Editing a minibinder against a DUF4440 domain-containing protein

The target is a DUF4440 domain-containing protein from Actinomycetes.

Target sequence: MVGKDVERVIGNELRLLTPAVRRSAEQVEKLLHPDFVEFGSSGRRWDRRAMVAAIGNELTDSEAPDVAEMRGLSDAVVLVTYLTDRTGRRARRSSLWRKADDGTWLLYFHQGTPLPT

Starting minibinder sequence: GEVLRVSFILEEDGRLYLVVAVRDDSGRVEHYVFRVRPNDPSHRTREGWRERLAAVGFSESEIESVLDSEEMRALL

Predicted structure:
């Protein structure tokens, strides 16, 4: 895992947590793998098409986490984990990034798991 | 484990992150990314960073390696 790849994956995760990026279908599409799936913290399954259509409609800002852990599972697969807290609604999150043939890193899978309240 | 690298990432929106690469006991390399808030006094002290690093499970030797790095000296 080279340092440039680490920076690309971190930057990409953080862009998806940025309100302006989330409101741009074009920018979101460039970050999502064609086979992207998310299990949201509500338990709902989102595919790429559904996520692009919905991610920009949220009215509340997402805050970038204070700490994220990254694990290079291979030269082409990175696991990112972190905690989010949206006004007391906390969730642990996992993102799986895959390196495409052209060297770009695309989000392949995301899961949010709500913490007990 | 062993701290392999400490570096900063500055995002285009101004957010600053500290990146720490660690080799664990199995030989795998893990990266930890910490948001740096330079205006928070606790982000400007060794004790504040010791607490953050300990909270994610860094050992005492790993913590000392991070705190003694050139990158941390520039922050502290």
């Amino acid at each position: 895992m080279v340092g440039k790849d680490v920076e690309r994956v971190i930057g990409n995760e953080l862009r998806l947590l940025t309100p302006a990026v989330r409101r741009s279908a074009e920018q979101v599409e460039k970050l999502l793998h064609p086979d992207f799936v998310e299990f949201g913290s509500s338990g709902r399954r989102w595919d790429r098409r559904a996520m692009v259509a919905a991610i920009g409609n949220e009215l509340t800002d997402s805050e970038a986490p204070d700490v994220a852990e990254m694990r290079g599972l291979s030269d082409a697969v990175v696991l990112v984990t972190y905690l989010t807290d949206r006004t007391g609604r906390r969730a642990r999150r996992s993102s799986l990034w895959r390196k495409a043939d052209d060297g770009t890193w695309l989000l392949y899978f995301h899961q949010g798991t709500p913490l007990p309240t | 484990g062993e701290v392999l690298r400490v570096s900063f990432i500055l995002e285009e929106d101004g957010r600053l992150y500290l990146v720490v690469a660690v080799r664990d006991d199995s030989g795998r390399v893990e990266h930890y990314v910490f948001r740096v808030r330079p205006n928070d006094p606790s982000h400007r002290t060794r004790e504040g960073w010791r607490e953050r690093l300990a909270a994610v499970g860094f050992s005492e030797s790993e913590i000392e390696s991070v705190l003694d790095s050139e990158e941390m000296r520039a922050l502290l």

All structures and binding effects described here are computed predictions, not measurements.

The first mutant changes Arg35 to Tyr in the binder's third strand, and the predicted effect is positive. Like the arginine, the tyrosine rests against target Asp66 and shares a backbone hydrogen bond with it, but it also reaches target Ala64. Elsewhere, binder Tyr17 meets Ala64, and binder Arg52 gains a salt bridge to Asp66 and a hydrogen bond to its backbone. The benefit may come both from the ring's broad surface and from leaving Asp66 free to pair with Arg52. This mutant becomes the baseline, the best design so far, on which the next edit is made and judged.

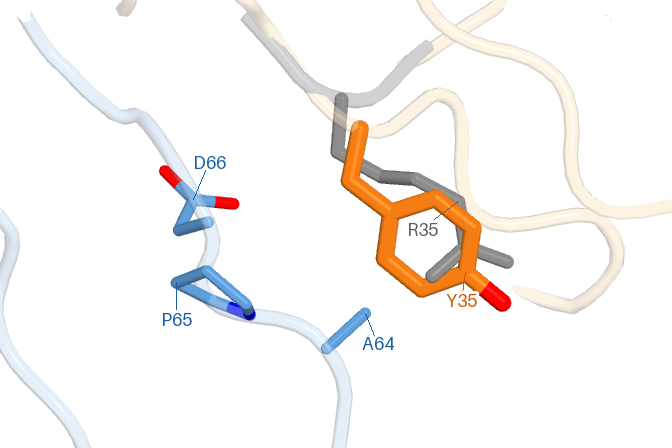
Arg35 to Tyr, with the old side chain in gray, the new one in orange, and target Ala64, Pro65 and Asp66 in blue. Each close-up shows one of several predicted models, with close polar atoms joined by dashes; the description keeps to bonds found in a majority of the models.

Ile9 to Met, in the binder's first strand, is predicted to be advantageous. Isoleucine lies against Glu7 of a target helix, and methionine keeps that contact while adding target Ile10. A longer, flexible nonpolar side chain probably reaches this hydrophobic neighbor more easily. Although binder Tyr17 loses touch with target Ala64, Met9 is carried forward.

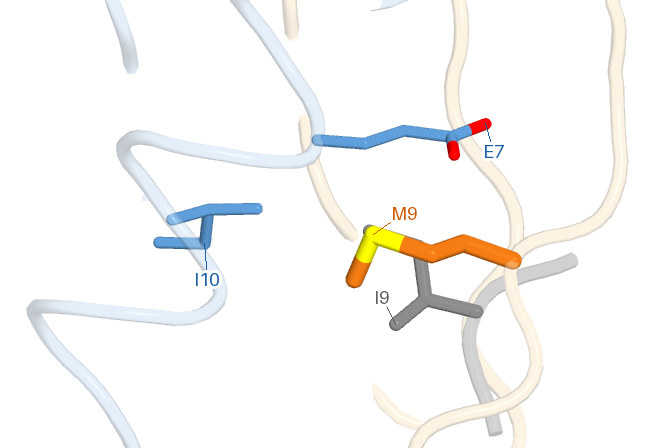
Ile9 to Met, beside target Glu7 and Ile10.

The next mutant combines Phe8 to Leu in the first strand with Phe34 to Leu and Tyr35 to Glu in the third, for a large predicted loss. Leu8 only grazes target Glu7, and Leu34 still covers target Val67. Glu35 keeps the backbone hydrogen bond but gives up the packing against target Ala64 and Asp66, and it puts a negative charge near that aspartate. This is a plausible cause, though the edits are not separated. The baseline stands.

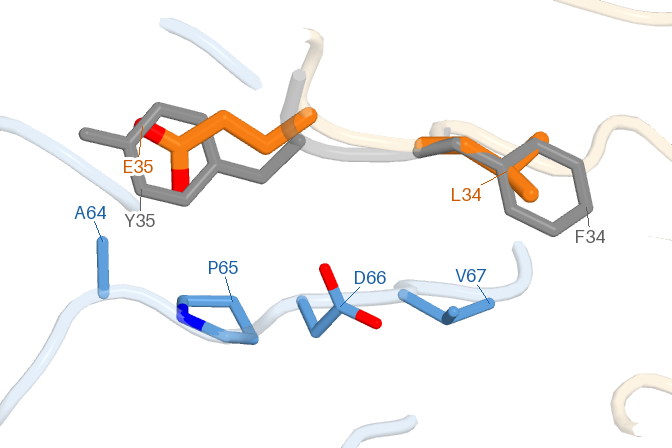
Tyr35 to Glu and Phe34 to Leu, with target Ala64, Pro65, Asp66 and Val67.

Glu30 to Asp, His31 to Tyr and Phe34 to Tyr, all in the third strand, are together disfavored by the calculation. The shorter Asp30 loses the salt bridge to target Arg71 yet stays near the like charge of target Glu69. Tyr31 adds a hydrogen bond to the backbone of target Met1, and Tyr34 remains on target Val67. Farther along, target Asp66 loses its links to binder Arg52 and its packing with binder Tyr35. These losses seem to outweigh the new bond, and none of the edits is kept.

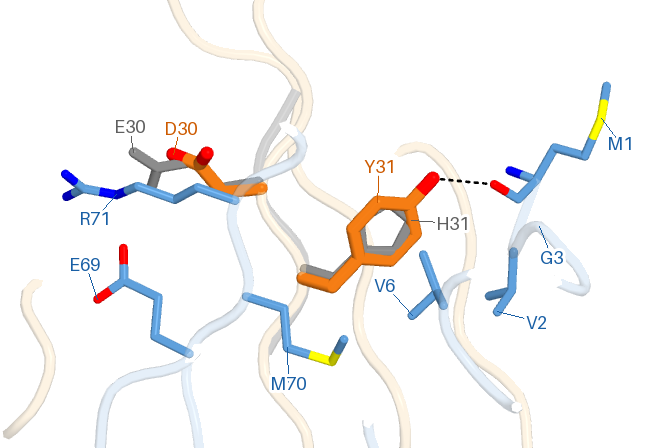
His31 to Tyr and Glu30 to Asp, among target residues including Met1, Val6, Glu69, Met70 and Arg71.

Arg37 to Glu, in a binder loop, paired with Arg52 to Ile, in its first helix, is predicted to be very damaging. Arg37 forms salt bridges with target Glu63 and Asp66, and Arg52 also holds Asp66, whereas neither replacement makes a lasting contact. Binder Tyr35 slips off target Ala64, while binder Val33 gains target Met70. Removing positive charges and adding a negative one likely suits this acidic target loop poorly. Both arginines stay.

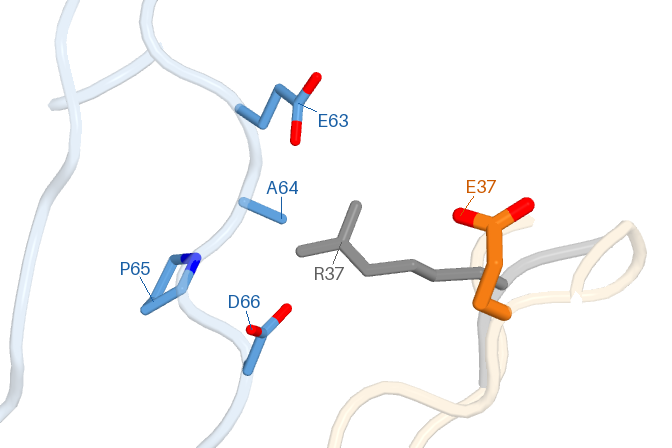
Arg37 to Glu, with target Glu63, Ala64, Pro65 and Asp66.

Val33 to Leu in the third strand, together with Arg37 to Val, has a strongly negative predicted effect. Leu33 retains valine's contact with target Ile10 and backbone hydrogen bond to target Ala68, and adds target Met70. Binder Glu11 and His31 also gain packing, on target Leu14 and Met70 respectively. Val37, however, cannot replace the salt bridges to the acidic loop. Their loss may be responsible, but a poor fit of the larger leucine cannot be excluded. The baseline is unchanged.

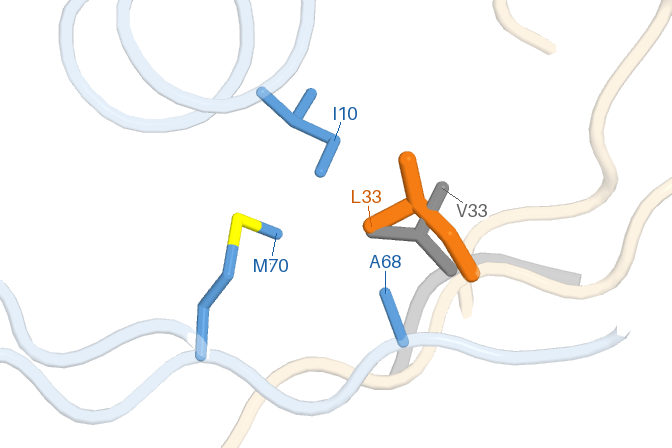
Val33 to Leu, near target Ile10, Ala68 and Met70.

Tyr17 to Asp in the second strand and Tyr32 to Gln in the third bring a large predicted loss. In the baseline, these tyrosines lie against target Leu14 and Glu69 respectively. The mutant cannot be placed reliably on the target, so its contacts are unknown. A charged aspartate would be a poor partner for leucine, but either edit could be at fault, and both are dropped.

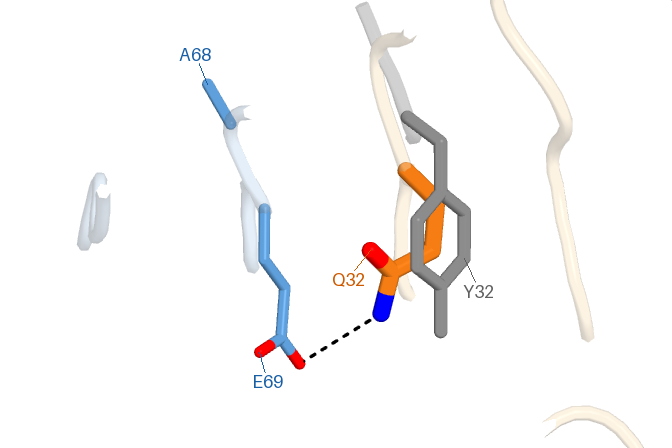
Tyr32 to Gln, with target Ala68 and Glu69.

On its own, Tyr32 to Val is heavily disfavored by the calculation. Again no dependable binding arrangement emerges. Valine generally suits a strand, so the result suggests that this baseline relies on the larger ring lying against target Glu69. The mutant is set aside.

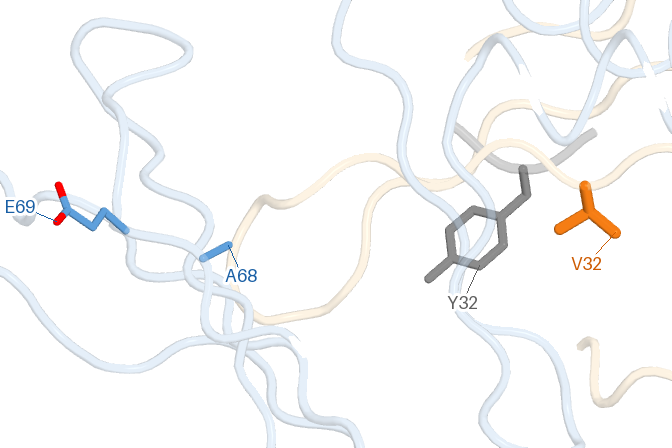
Tyr32 to Val, with target Ala68 and Glu69.

Combining Glu30 to Tyr with Tyr32 to Val gives a predicted gain. Tyr30 gives up the salt bridge to target Arg71 but still leans on that residue, and Val32 takes over the contact with target Glu69. Only position 30 differs from the previous mutant, so Tyr30 accounts for the rescue, perhaps by removing repulsion from Glu69 while offering the arginine an aromatic face. Whether Val32 itself helps is unknown. Both edits enter the baseline.

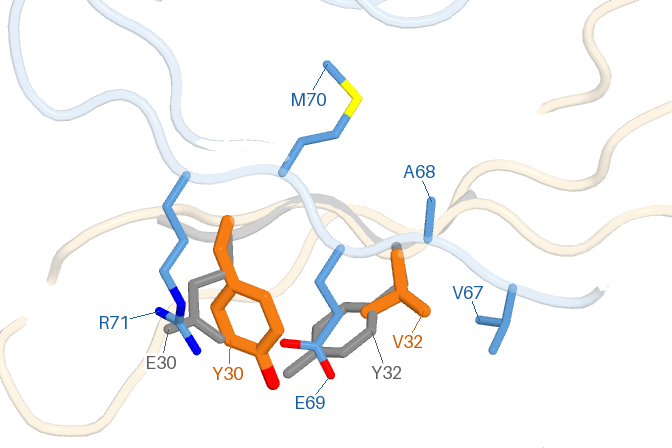
Glu30 to Tyr and Tyr32 to Val, along the target strand from Val67 to Arg71.

Val32 to Asp is predicted to be severely damaging. The valine sits against target Glu69, and with aspartate there the binder has no trustworthy placement. A likely reason is that a negative charge again faces that glutamate, and aspartate also tends to be a poor strand former. Val32 remains.

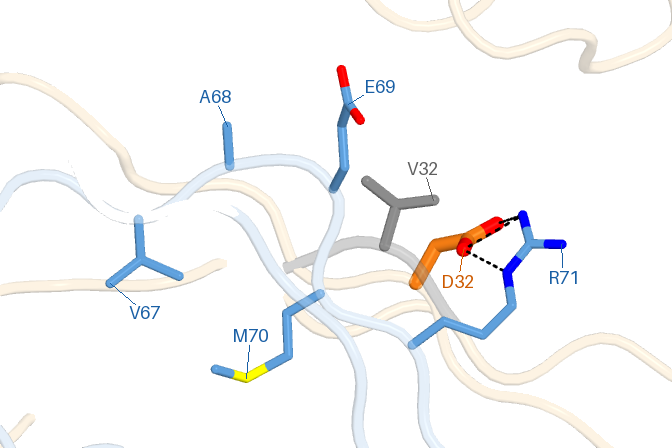
Val32 to Asp, with target Val67, Ala68, Glu69, Met70 and Arg71.

Arg37 to Asn is predicted to be tolerated, with essentially no change. In this baseline the loop arginine pairs only with target Glu63. Asparagine makes no persistent contact, and binder Arg15 loses its hydrogen bond to target Thr18. Arg37 may contribute little when it is not also engaging target Asp66. With no gain, the edit is not adopted.

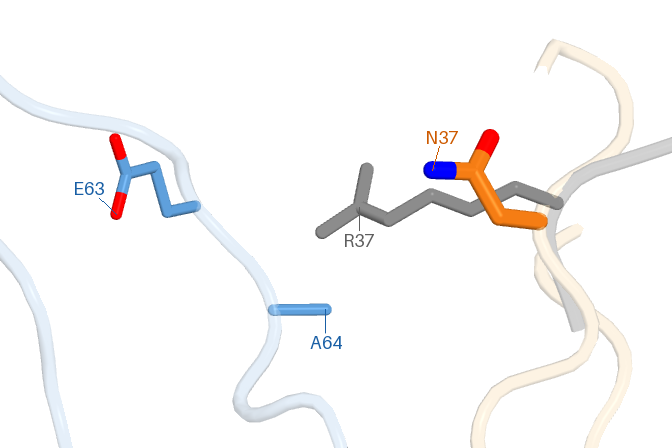
Arg37 to Asn, near target Glu63 and Ala64.

For Tyr35 to Val, the predicted effect is negative. Valine preserves the backbone hydrogen bond and packing with target Asp66 but falls short of target Ala64. Binder Arg15 also lets go of target Thr18 and Ala64, and binder Arg52 loses its bond to the Asp66 backbone. This supports the idea that the ring's reach matters here, and Tyr35 is retained.

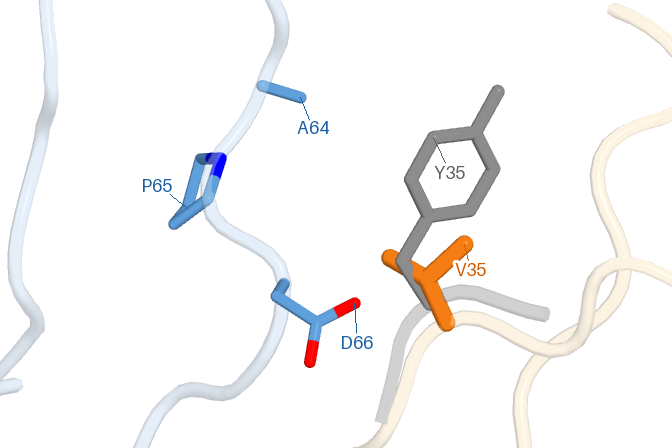
Tyr35 to Val, beside target Ala64, Pro65 and Asp66.

A mutant carrying Arg15 to Asn in the second strand, Arg28 to Ile in the third and His43 to Asn in a loop is favored by the calculation. Asn15 loses the hydrogen bond to target Thr18 and only brushes target Ala64. Position 28 has no stable target contact before or after, and position 43 loses a faint one with target Asp66. The gains appear elsewhere, as binder Val33, Tyr35 and Arg37 settle against target Met70, Glu63 and Asp66 respectively. The edited residues' own contacts do not explain the result, and no single edit can be credited. All three join the baseline.

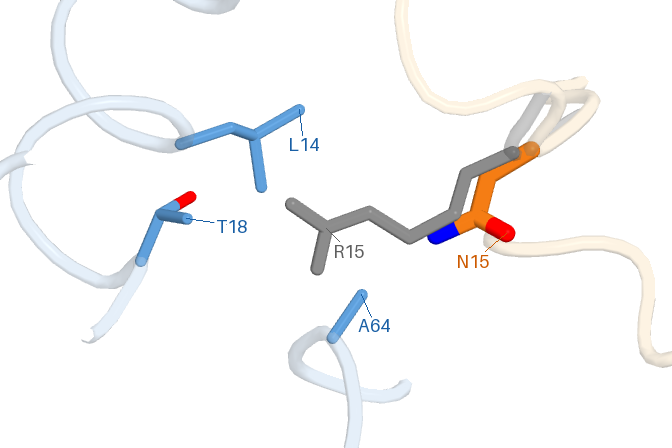
Arg15 to Asn, with target Leu14, Thr18 and Ala64.

Arg37 to Tyr produces a predicted loss. The arginine now forms salt bridges with both Glu63 and Asp66 of the target. Tyrosine still touches Asp66 and hydrogen bonds to it, but a neutral side chain cannot pair charges, which probably explains the cost. Binder Tyr35 also loses contact with Glu63. The baseline holds.

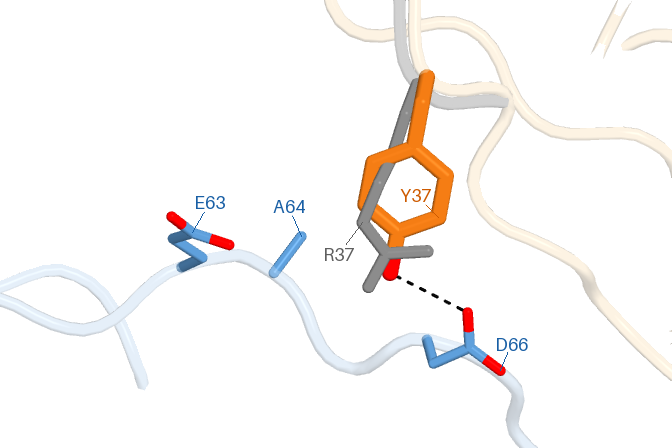
Arg37 to Tyr, with target Glu63, Ala64 and Asp66.

His31 to Ile, in the third strand, is predicted to be highly damaging. Both residues contact target Val6 and make a backbone hydrogen bond with target Met70, so the local contacts do not account for the drop. Binder Val33, Tyr35 and Arg37 lose their recently gained packing, which hints that the branched isoleucine shifts how the strand sits. His31 is kept.

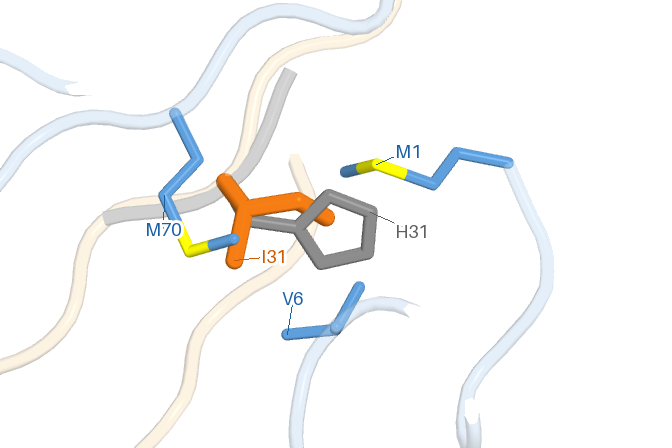
His31 to Ile, near target Met1, Val6 and Met70.

The calculation disfavors Arg37 to Gln. Glutamine offers a hydrogen bond to target Asp66 in place of arginine's packing and salt bridges, and binder Tyr35 again parts from target Glu63. In this baseline, a long polar side chain apparently cannot stand in for a positive charge. Arg37 stays.

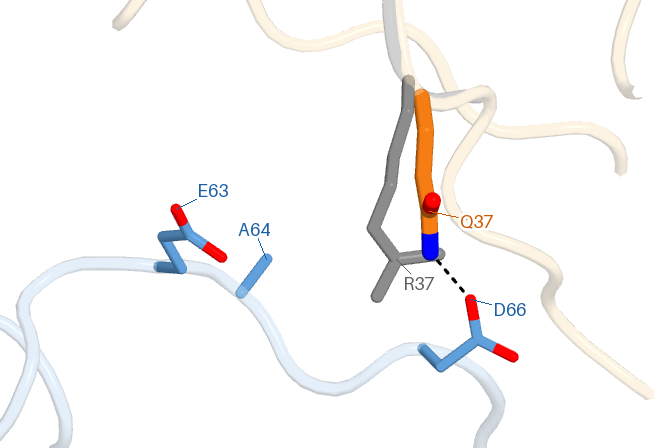
Arg37 to Gln, with target Glu63, Ala64 and Asp66.

The best design overall carries Ile9 to Met, Arg15 to Asn, Arg28 to Ile, Glu30 to Tyr, Tyr32 to Val, Arg35 to Tyr and His43 to Asn. It shows a large predicted gain over the start, and its interface is modelled with confidence.

Final sequence: GEVLRVSFMLEEDGNLYLVVAVRDDSGIVYHVVFYVRPNDPSNRTREGWRERLAAVGFSESEIESVLDSEEMRALL

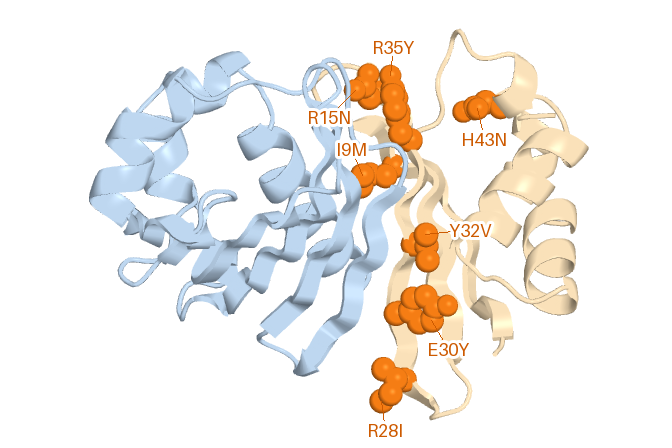
The whole final complex, with the target in pale blue, the binder in pale orange and the side chains that differ from the start as orange spheres.

Against this target, the predictions favor a binder whose third strand pairs with the target backbone, through hydrogen bonds from binder positions 31, 33 and 35 to target Met70, Ala68 and Asp66. Histidine is preferred to isoleucine at 31, and tyrosine to arginine or valine at 35. Nonpolar and aromatic side chains surround this pairing: binder Met9 and Val33 cover target Ile10, binder Tyr17 covers target Leu14, and binder Phe34 and Val56 cover target Val67.

The predictions also favor matching the target's charges. Near target Glu69 and Arg71, they prefer uncharged residues at binder positions 30 and 32, with valine at 32 faring well beside Tyr30 but poorly beside Glu30. Facing target Glu63 and Asp66, they favor keeping arginines at binder positions 37 and 52, although Arg37 is replaceable in one baseline and Arg52 is never edited alone. The main things to avoid are acidic side chains opposite the target's acidic residues and extra packing gained at the expense of the salt bridges to its loop.